# Designing a minibinder for a Lentinula ABM domain-containing protein

The target is an ABM domain-containing protein from Lentinula.

Target sequence: MRIGNIRFISDDTKESAHITRPQSQEMSLANPPQKTASGRFLIIATIRSKPGKEETLAELLKLIQKRANSDEEPGTFTYRVTRRIDAEGKHLSDFVIIEEYDGAAGLKAHMAAAPFQDVIKIAKEQDLMDGELSGDFLDEI

Starting binder sequence: STPAEEARYPIERKVVAAAQAESDDERRRALEQGRDMARALIASQPVEERVNSELLLEGIQERLAAL

Predicted complex (target, then binder):
Amino acid sequence: MRIGNIRFISDDTKESAHITRPQSQEMSLANPPQKTASGRFLIIATIRSKPGKEETLAELLKLIQKRANSDEEPGTFTYRVTRRIDAEGKHLSDFVIIEEYDGAAGLKAHMAAAPFQDVIKIAKEQDLMDGELSGDFLDEI
Amino acid sequence: STPAEEARYPIERKVVAAAQAESDDERRRALEQGRDMARALIASQPVEERVNSELLLEGIQERLAAL
Repeated sequence: MRIGNIRFISDDTKESAHITRPQSQEMSLANPPQKTASGRFLIIATIRSKPGKEETLAELLKLIQKRANSDEEPGTFTYRVTRRIDAEGKHLSDFVIIEEYDGAAGLKAHMAAAPFQDVIKIAKEQDLMDGELSGDFLDEI
Repeated sequence: STPAEEARYPIERKVVAAAQAESDDERRRALEQGRDMARALIASQPVEERVNSELLLEGIQERLAAL
């Protein structure tokens, strides 16, 4: 599992010089935005569980959420674990985590926290995820 | 891995076992084991190292209360 190496696709719309343009810098948890207008950023992260692993993944993500919302993480402003739902409100296998950090330093402190690191190790050992984590970096306007 | 990480992993695996349990009795037993292990770990740690174990214990206690 590569949660610390999550790749985000930048919207890099260019008009005519594709073969000569500089390669876009990829944003990831290991290489987050270093500067924003607000000095903060949000992440909308999506994690899909393998079939049958949803409750295990949910309980592990709630361990991270418990620490993230504690006084131990002052640089984590928001950490909300949610599940995607269908039209009838039934929980699906996609988890969506709504996160906000006091810039790159806040995210770095969150990723260094014991529950984050413990959960990554357990999720890999038990093969809980279907594919890689994906997400978007956002700045509130 | 650090000694603290090695000590927390078995406790976190009790939370996993509870999530995978087929009955409330199995779930309760797994969580009670995790609770007892977390308490022992906290008692063995210097005070400045306890916070992550205390948060883990608190989460387990919340799960037990919900059964």

All structures and effects on binding here are computed, with each verdict reflecting how a structure prediction model rates the interface.

## Binder helix 1

What does E to T at binder position 5 do? The mutant scores far below its parent, the starting design. E5 only grazes the target's D118 and K121, and T5 grazes A114 and D118. Elsewhere, binder R8 loses its salt bridge to D118 and binder N52 loses contact with A114, so the cost may be indirect.

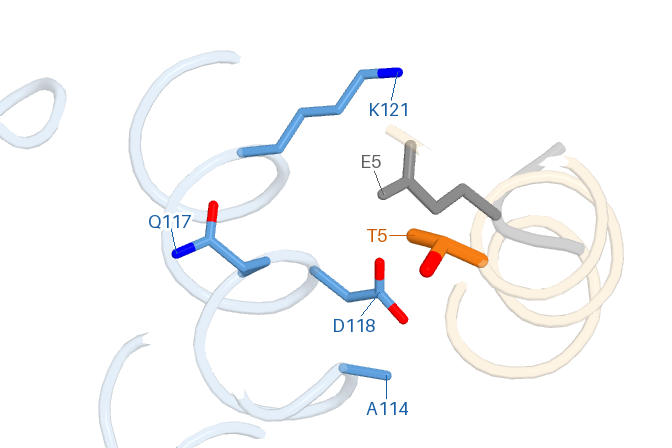
E to T at position 5 near target A114, Q117, D118 and K121, with the old side chain gray, the new one orange and target residues blue. The close-ups each come from a single predicted structure, whose polar contacts are dashed; only those that persist from model to model count as bonds in the text.

How does E to Q at position 12 fare? It ranks far worse and is dropped. Glutamine replaces a like-charge encounter with target D118 with a hydrogen bond, and also touches I122. That looks favorable, so these contacts do not explain the result.

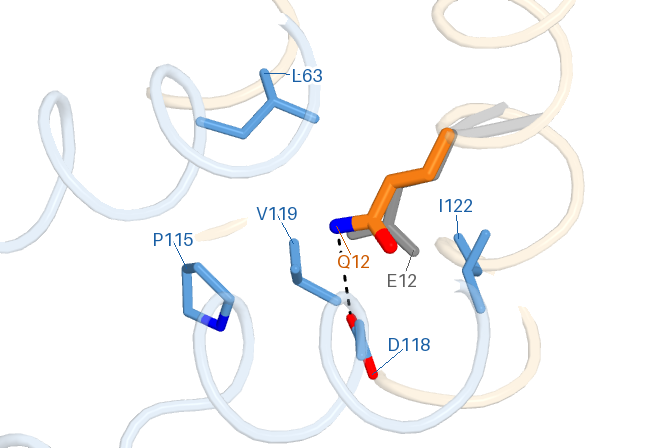
E to Q at position 12, with target L63, P115, D118, V119 and I122.

## Position 52, position 12 and the surrounding helices

What follows from N to D at position 52, in helix 3? The predicted effect is positive, and this mutant becomes the parent. A hydrogen bond to target R67 becomes a salt bridge. The charge pairing plausibly outweighs the loss of binder R8's bridge to D118 and of lesser contacts with target A114 and T56.

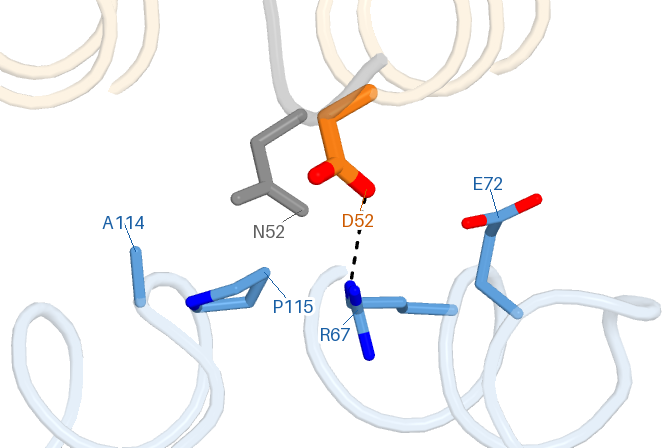
N to D at position 52, with target R67, E72, A114 and P115.

What about combining E to G at position 12, V to Y at 51, L to A at 56 and E to R at 58? The mutant is far inferior by the score, and the parent stays. The binder shifts, and positions 51, 56 and 58 lose their respective contacts with target E72, L63 and K66, including a salt bridge to the last. G12 instead makes a backbone hydrogen bond to target Q126. Glycine tends to weaken helices and arginine could repel K66, but no single cause is isolated.

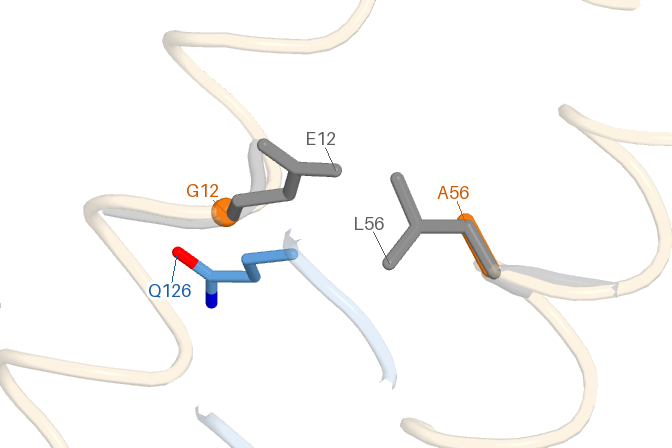
E to G at position 12 and L to A at 56, with target Q126 and the old binder overlaid on the new pose.

Do A to R at position 40 and Q to E at 61 matter? The score is essentially unchanged, and neither is kept. These sites, in helices 2 and 3, make no lasting target contact before or after.

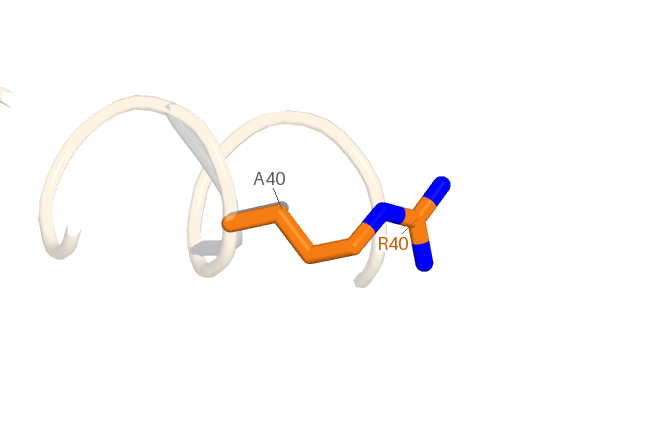
A to R at position 40, with the old binder overlaid on the new pose and no target residue near enough to show.

How does E to I at position 12 fare with M to E at 37? The pair is predicted to stabilize the complex and enters the parent. I12 rests against target D118 and I122 without glutamate's repulsion. Binder R8 regains its salt bridge, and binder V16 touches T56 and Q126. Position 37 stays off the interface, making isoleucine the likelier contributor, though it is not tested alone. Since glutamine fared badly, a nonpolar side chain may matter more than simply removing the charge.

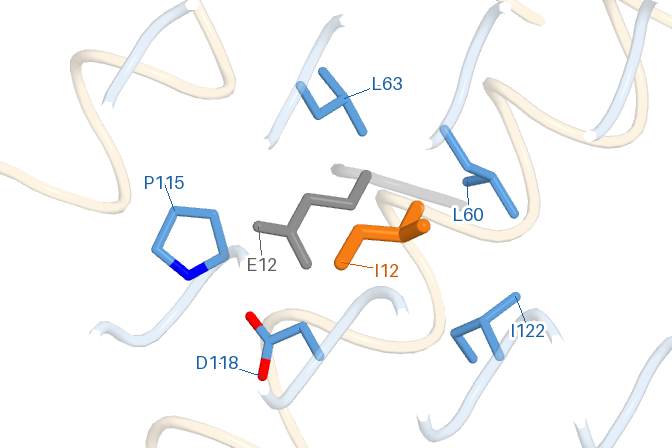
E to I at position 12, with target L60, L63, P115, D118 and I122.

What happens with R to I at position 8 and D to L at 52? The mutant ranks far worse and is discarded. The salt bridges to target D118 and R67 both vanish as the binder shifts, leaving I8 against I122 and L52 against L63, P115 and V119. Binder Y9 also loses its contacts. The new greasy surfaces apparently cannot replace the polar pairings.

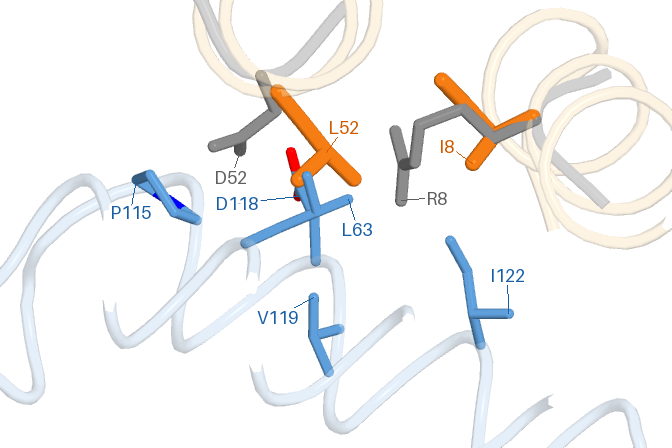
D to L at position 52 and R to I at 8, with target L63, P115, D118, V119 and I122 and the old binder overlaid on the new pose.

## Charged sites and positions away from the target

What is the effect of R to K at both positions 8 and 13? It scores below the parent, which stands. K8 only brushes target D118, while K13 keeps contact with I122 but loses the salt bridge to E125. Lysine preserves the charge, but may lack the reach and hydrogen-bonding geometry these sites use.

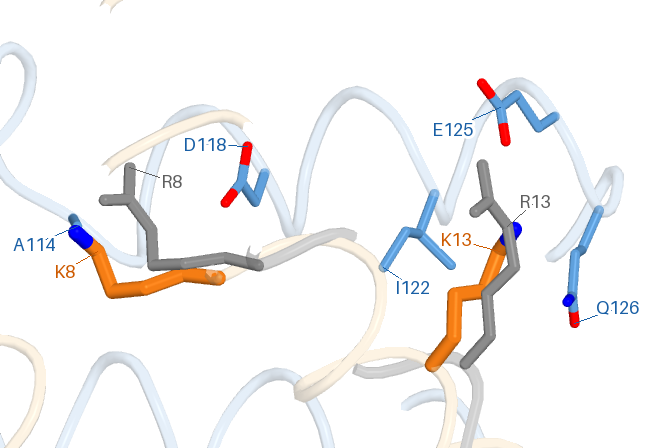
R to K at positions 13 and 8, with target A114, D118, I122, E125 and Q126.

What does Q to E at position 61 do alone? It ranks level with the parent and is not adopted. Neither side chain holds a contact with the target.

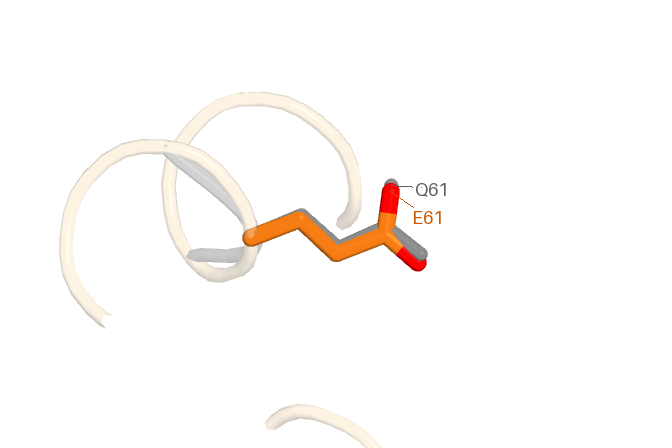
Q to E at position 61, with no target residue near enough to show.

How do E to Q at position 62 and R to L at 63 perform? They are predicted to destabilize the complex greatly and are rejected. Q62 still touches target K66 and binder L63 touches target E59, but both salt bridges are gone, as is a hydrogen bond to E59's backbone. A new bridge from binder R27 to E59 apparently does not compensate.

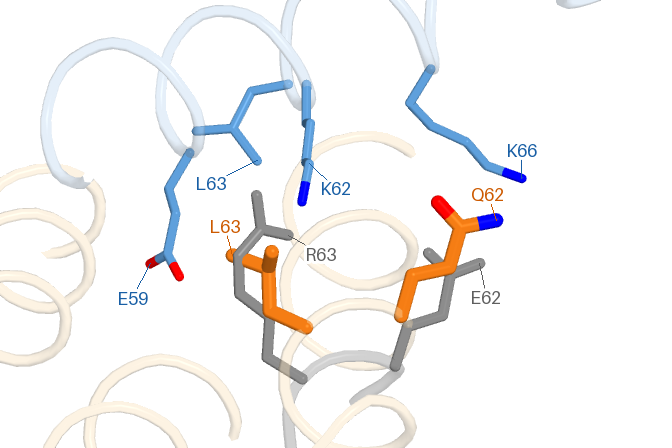
R to L at position 63 and E to Q at 62, with target E59, K62, L63 and K66.

Does A to R at position 40 matter by itself? The score hardly moves, and the parent is retained. Like alanine, arginine finds no stable partner on the target.

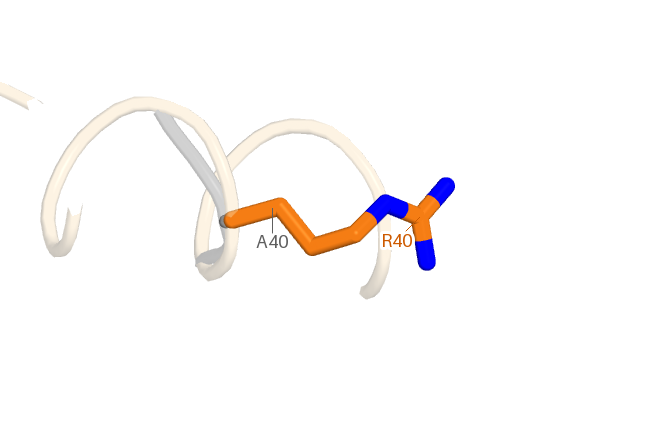
A to R at position 40, with no target residue near enough to show.

And I to V at position 60? The predicted effect is neutral, so the parent stays. This trims a helix 3 side chain that does not engage the target.

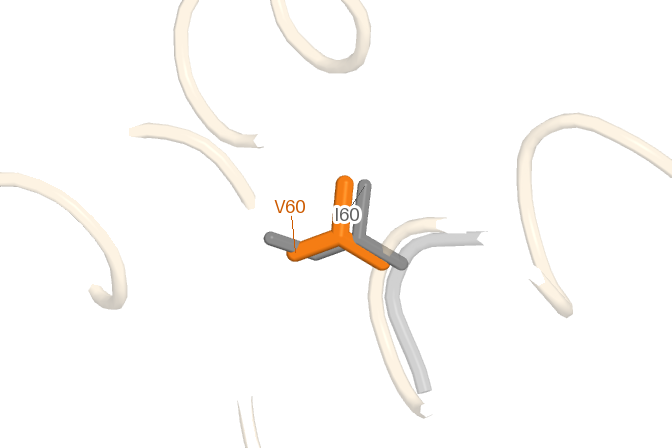
I to V at position 60, with no target residue near enough to show.

What does D to L at position 52 do alone? It scores far below the parent and is dropped. Leucine lies against target R67, A114 and P115 but cannot form aspartate's salt bridge. This suggests that R67 needs a polar partner.

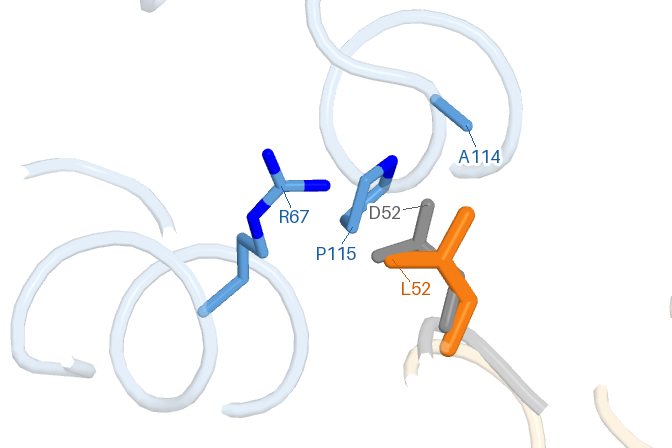
D to L at position 52, with target R67, A114 and P115.

## Along helices 1 and 3

What comes of P to E at position 10, A to R at 40, G to S at 59 and I to V at 60? The mutant is superior by the score, and all four mutations carry forward. Only position 59 reaches the target, with serine grazing L63 as well as K66. Binder I12 gains contact with target L63, and binder D52 nestles against R67. The mutations at 40 and 60 were neutral alone, so replacing proline and glycine may help by steadying the helices, though neither change is isolated.

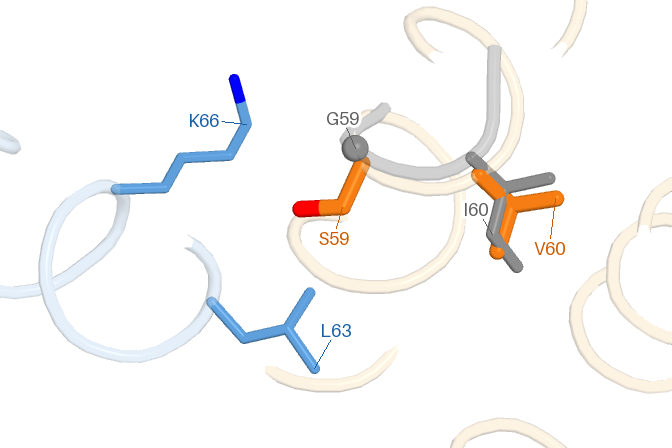
G to S at position 59 and I to V at 60, with target L63 and K66.

How about Y to H at position 9 with D to N at 52? The two rank about even with the parent and are not kept. H9 preserves tyrosine's contacts with target D118, K121 and I122 and adds a hydrogen bond to D118. N52 trades the R67 salt bridge for a hydrogen bond. A gain may offset a loss, or both may be tolerated.

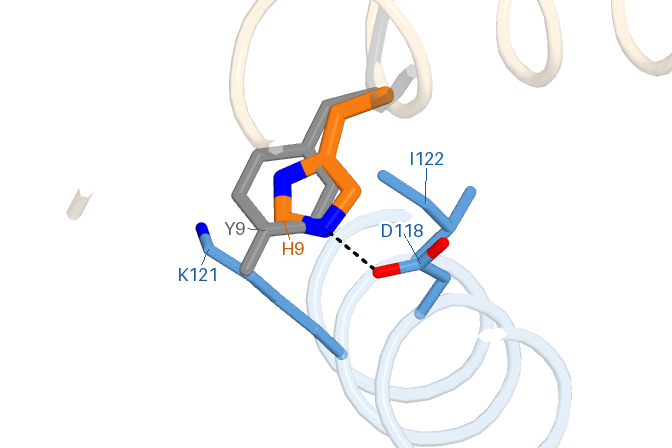
Y to H at position 9, with target D118, K121 and I122.

What results from Y to D at position 9 and E to Y at 62? The predicted effect is negative, leaving the parent in place. D9 forms a salt bridge with target K121 but brings a like charge near D118. Y62 loses the bridge to target K66 and finds no replacement. Either change could be responsible.

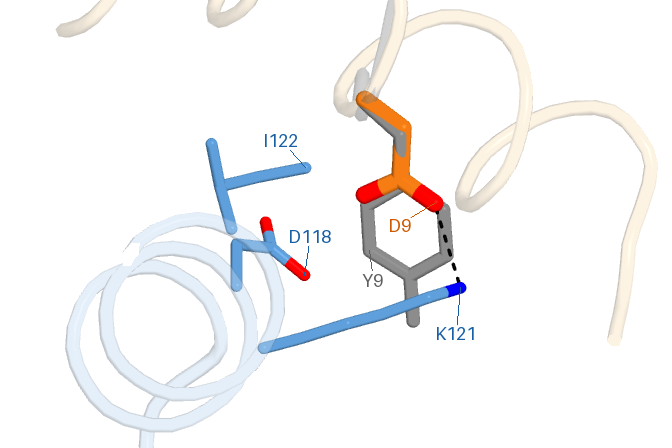
Y to D at position 9, with target D118, K121 and I122.

Where do R to K at position 8 and Q to L at 20 place the mutant? It ranks worse and is set aside. K8 again fails to bridge to target D118. Q20 only skims T56 and Q126, and L20 skims just T56. Binder D52 also loses some contact with R67 and A114. Lysine is a suspect, though it is never tested alone.

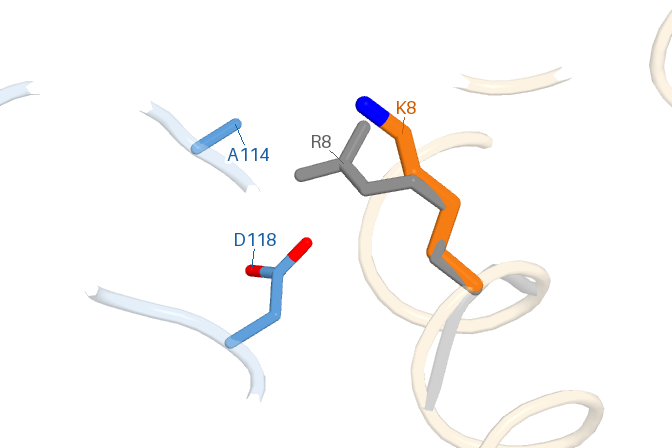
R to K at position 8, with target A114 and D118.

## What the target wants

The best design carries E10, I12, E37, R40, D52, S59 and V60. It scores far above the start, with a confidently predicted interface.

Its sequence: STPAEEARYEIIRKVVAAAQAESDDERRRALEQGRDEARRLIASQPVEERVDSELLLESVQERLAAL

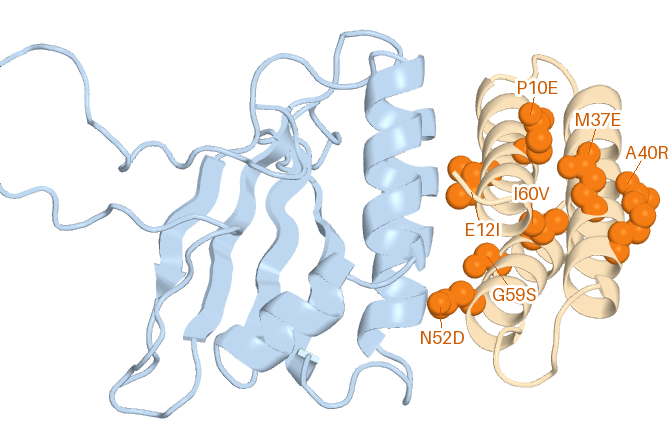
The final complex, with the target pale blue, the binder pale orange and side chains that differ from the start as orange spheres.

On binder helix 1, the predictions favor arginines at 8 and 13 facing target D118 and E125, a ring at 9 against K121 and I122, and isoleucine at 12 against L63 and I122. Binder V16 and A19 extend the contact toward target T56, E59 and L60.

On helix 3, they favor a small polar residue at 52, preferably aspartate, facing target R67. Binder E58 and E62 pair with target K66, and binder R63 with E59, while V51, L55 and L56 supply nonpolar contact. Much of this support comes from combined mutants.

The clearest things to avoid are leucine at 52, glutamine at 12 and threonine at 5. The predictions also disfavor swapping the interface arginines for lysine or removing the charges at 62 and 63 together, while the mutations tried singly at 40, 60 and 61 make little difference.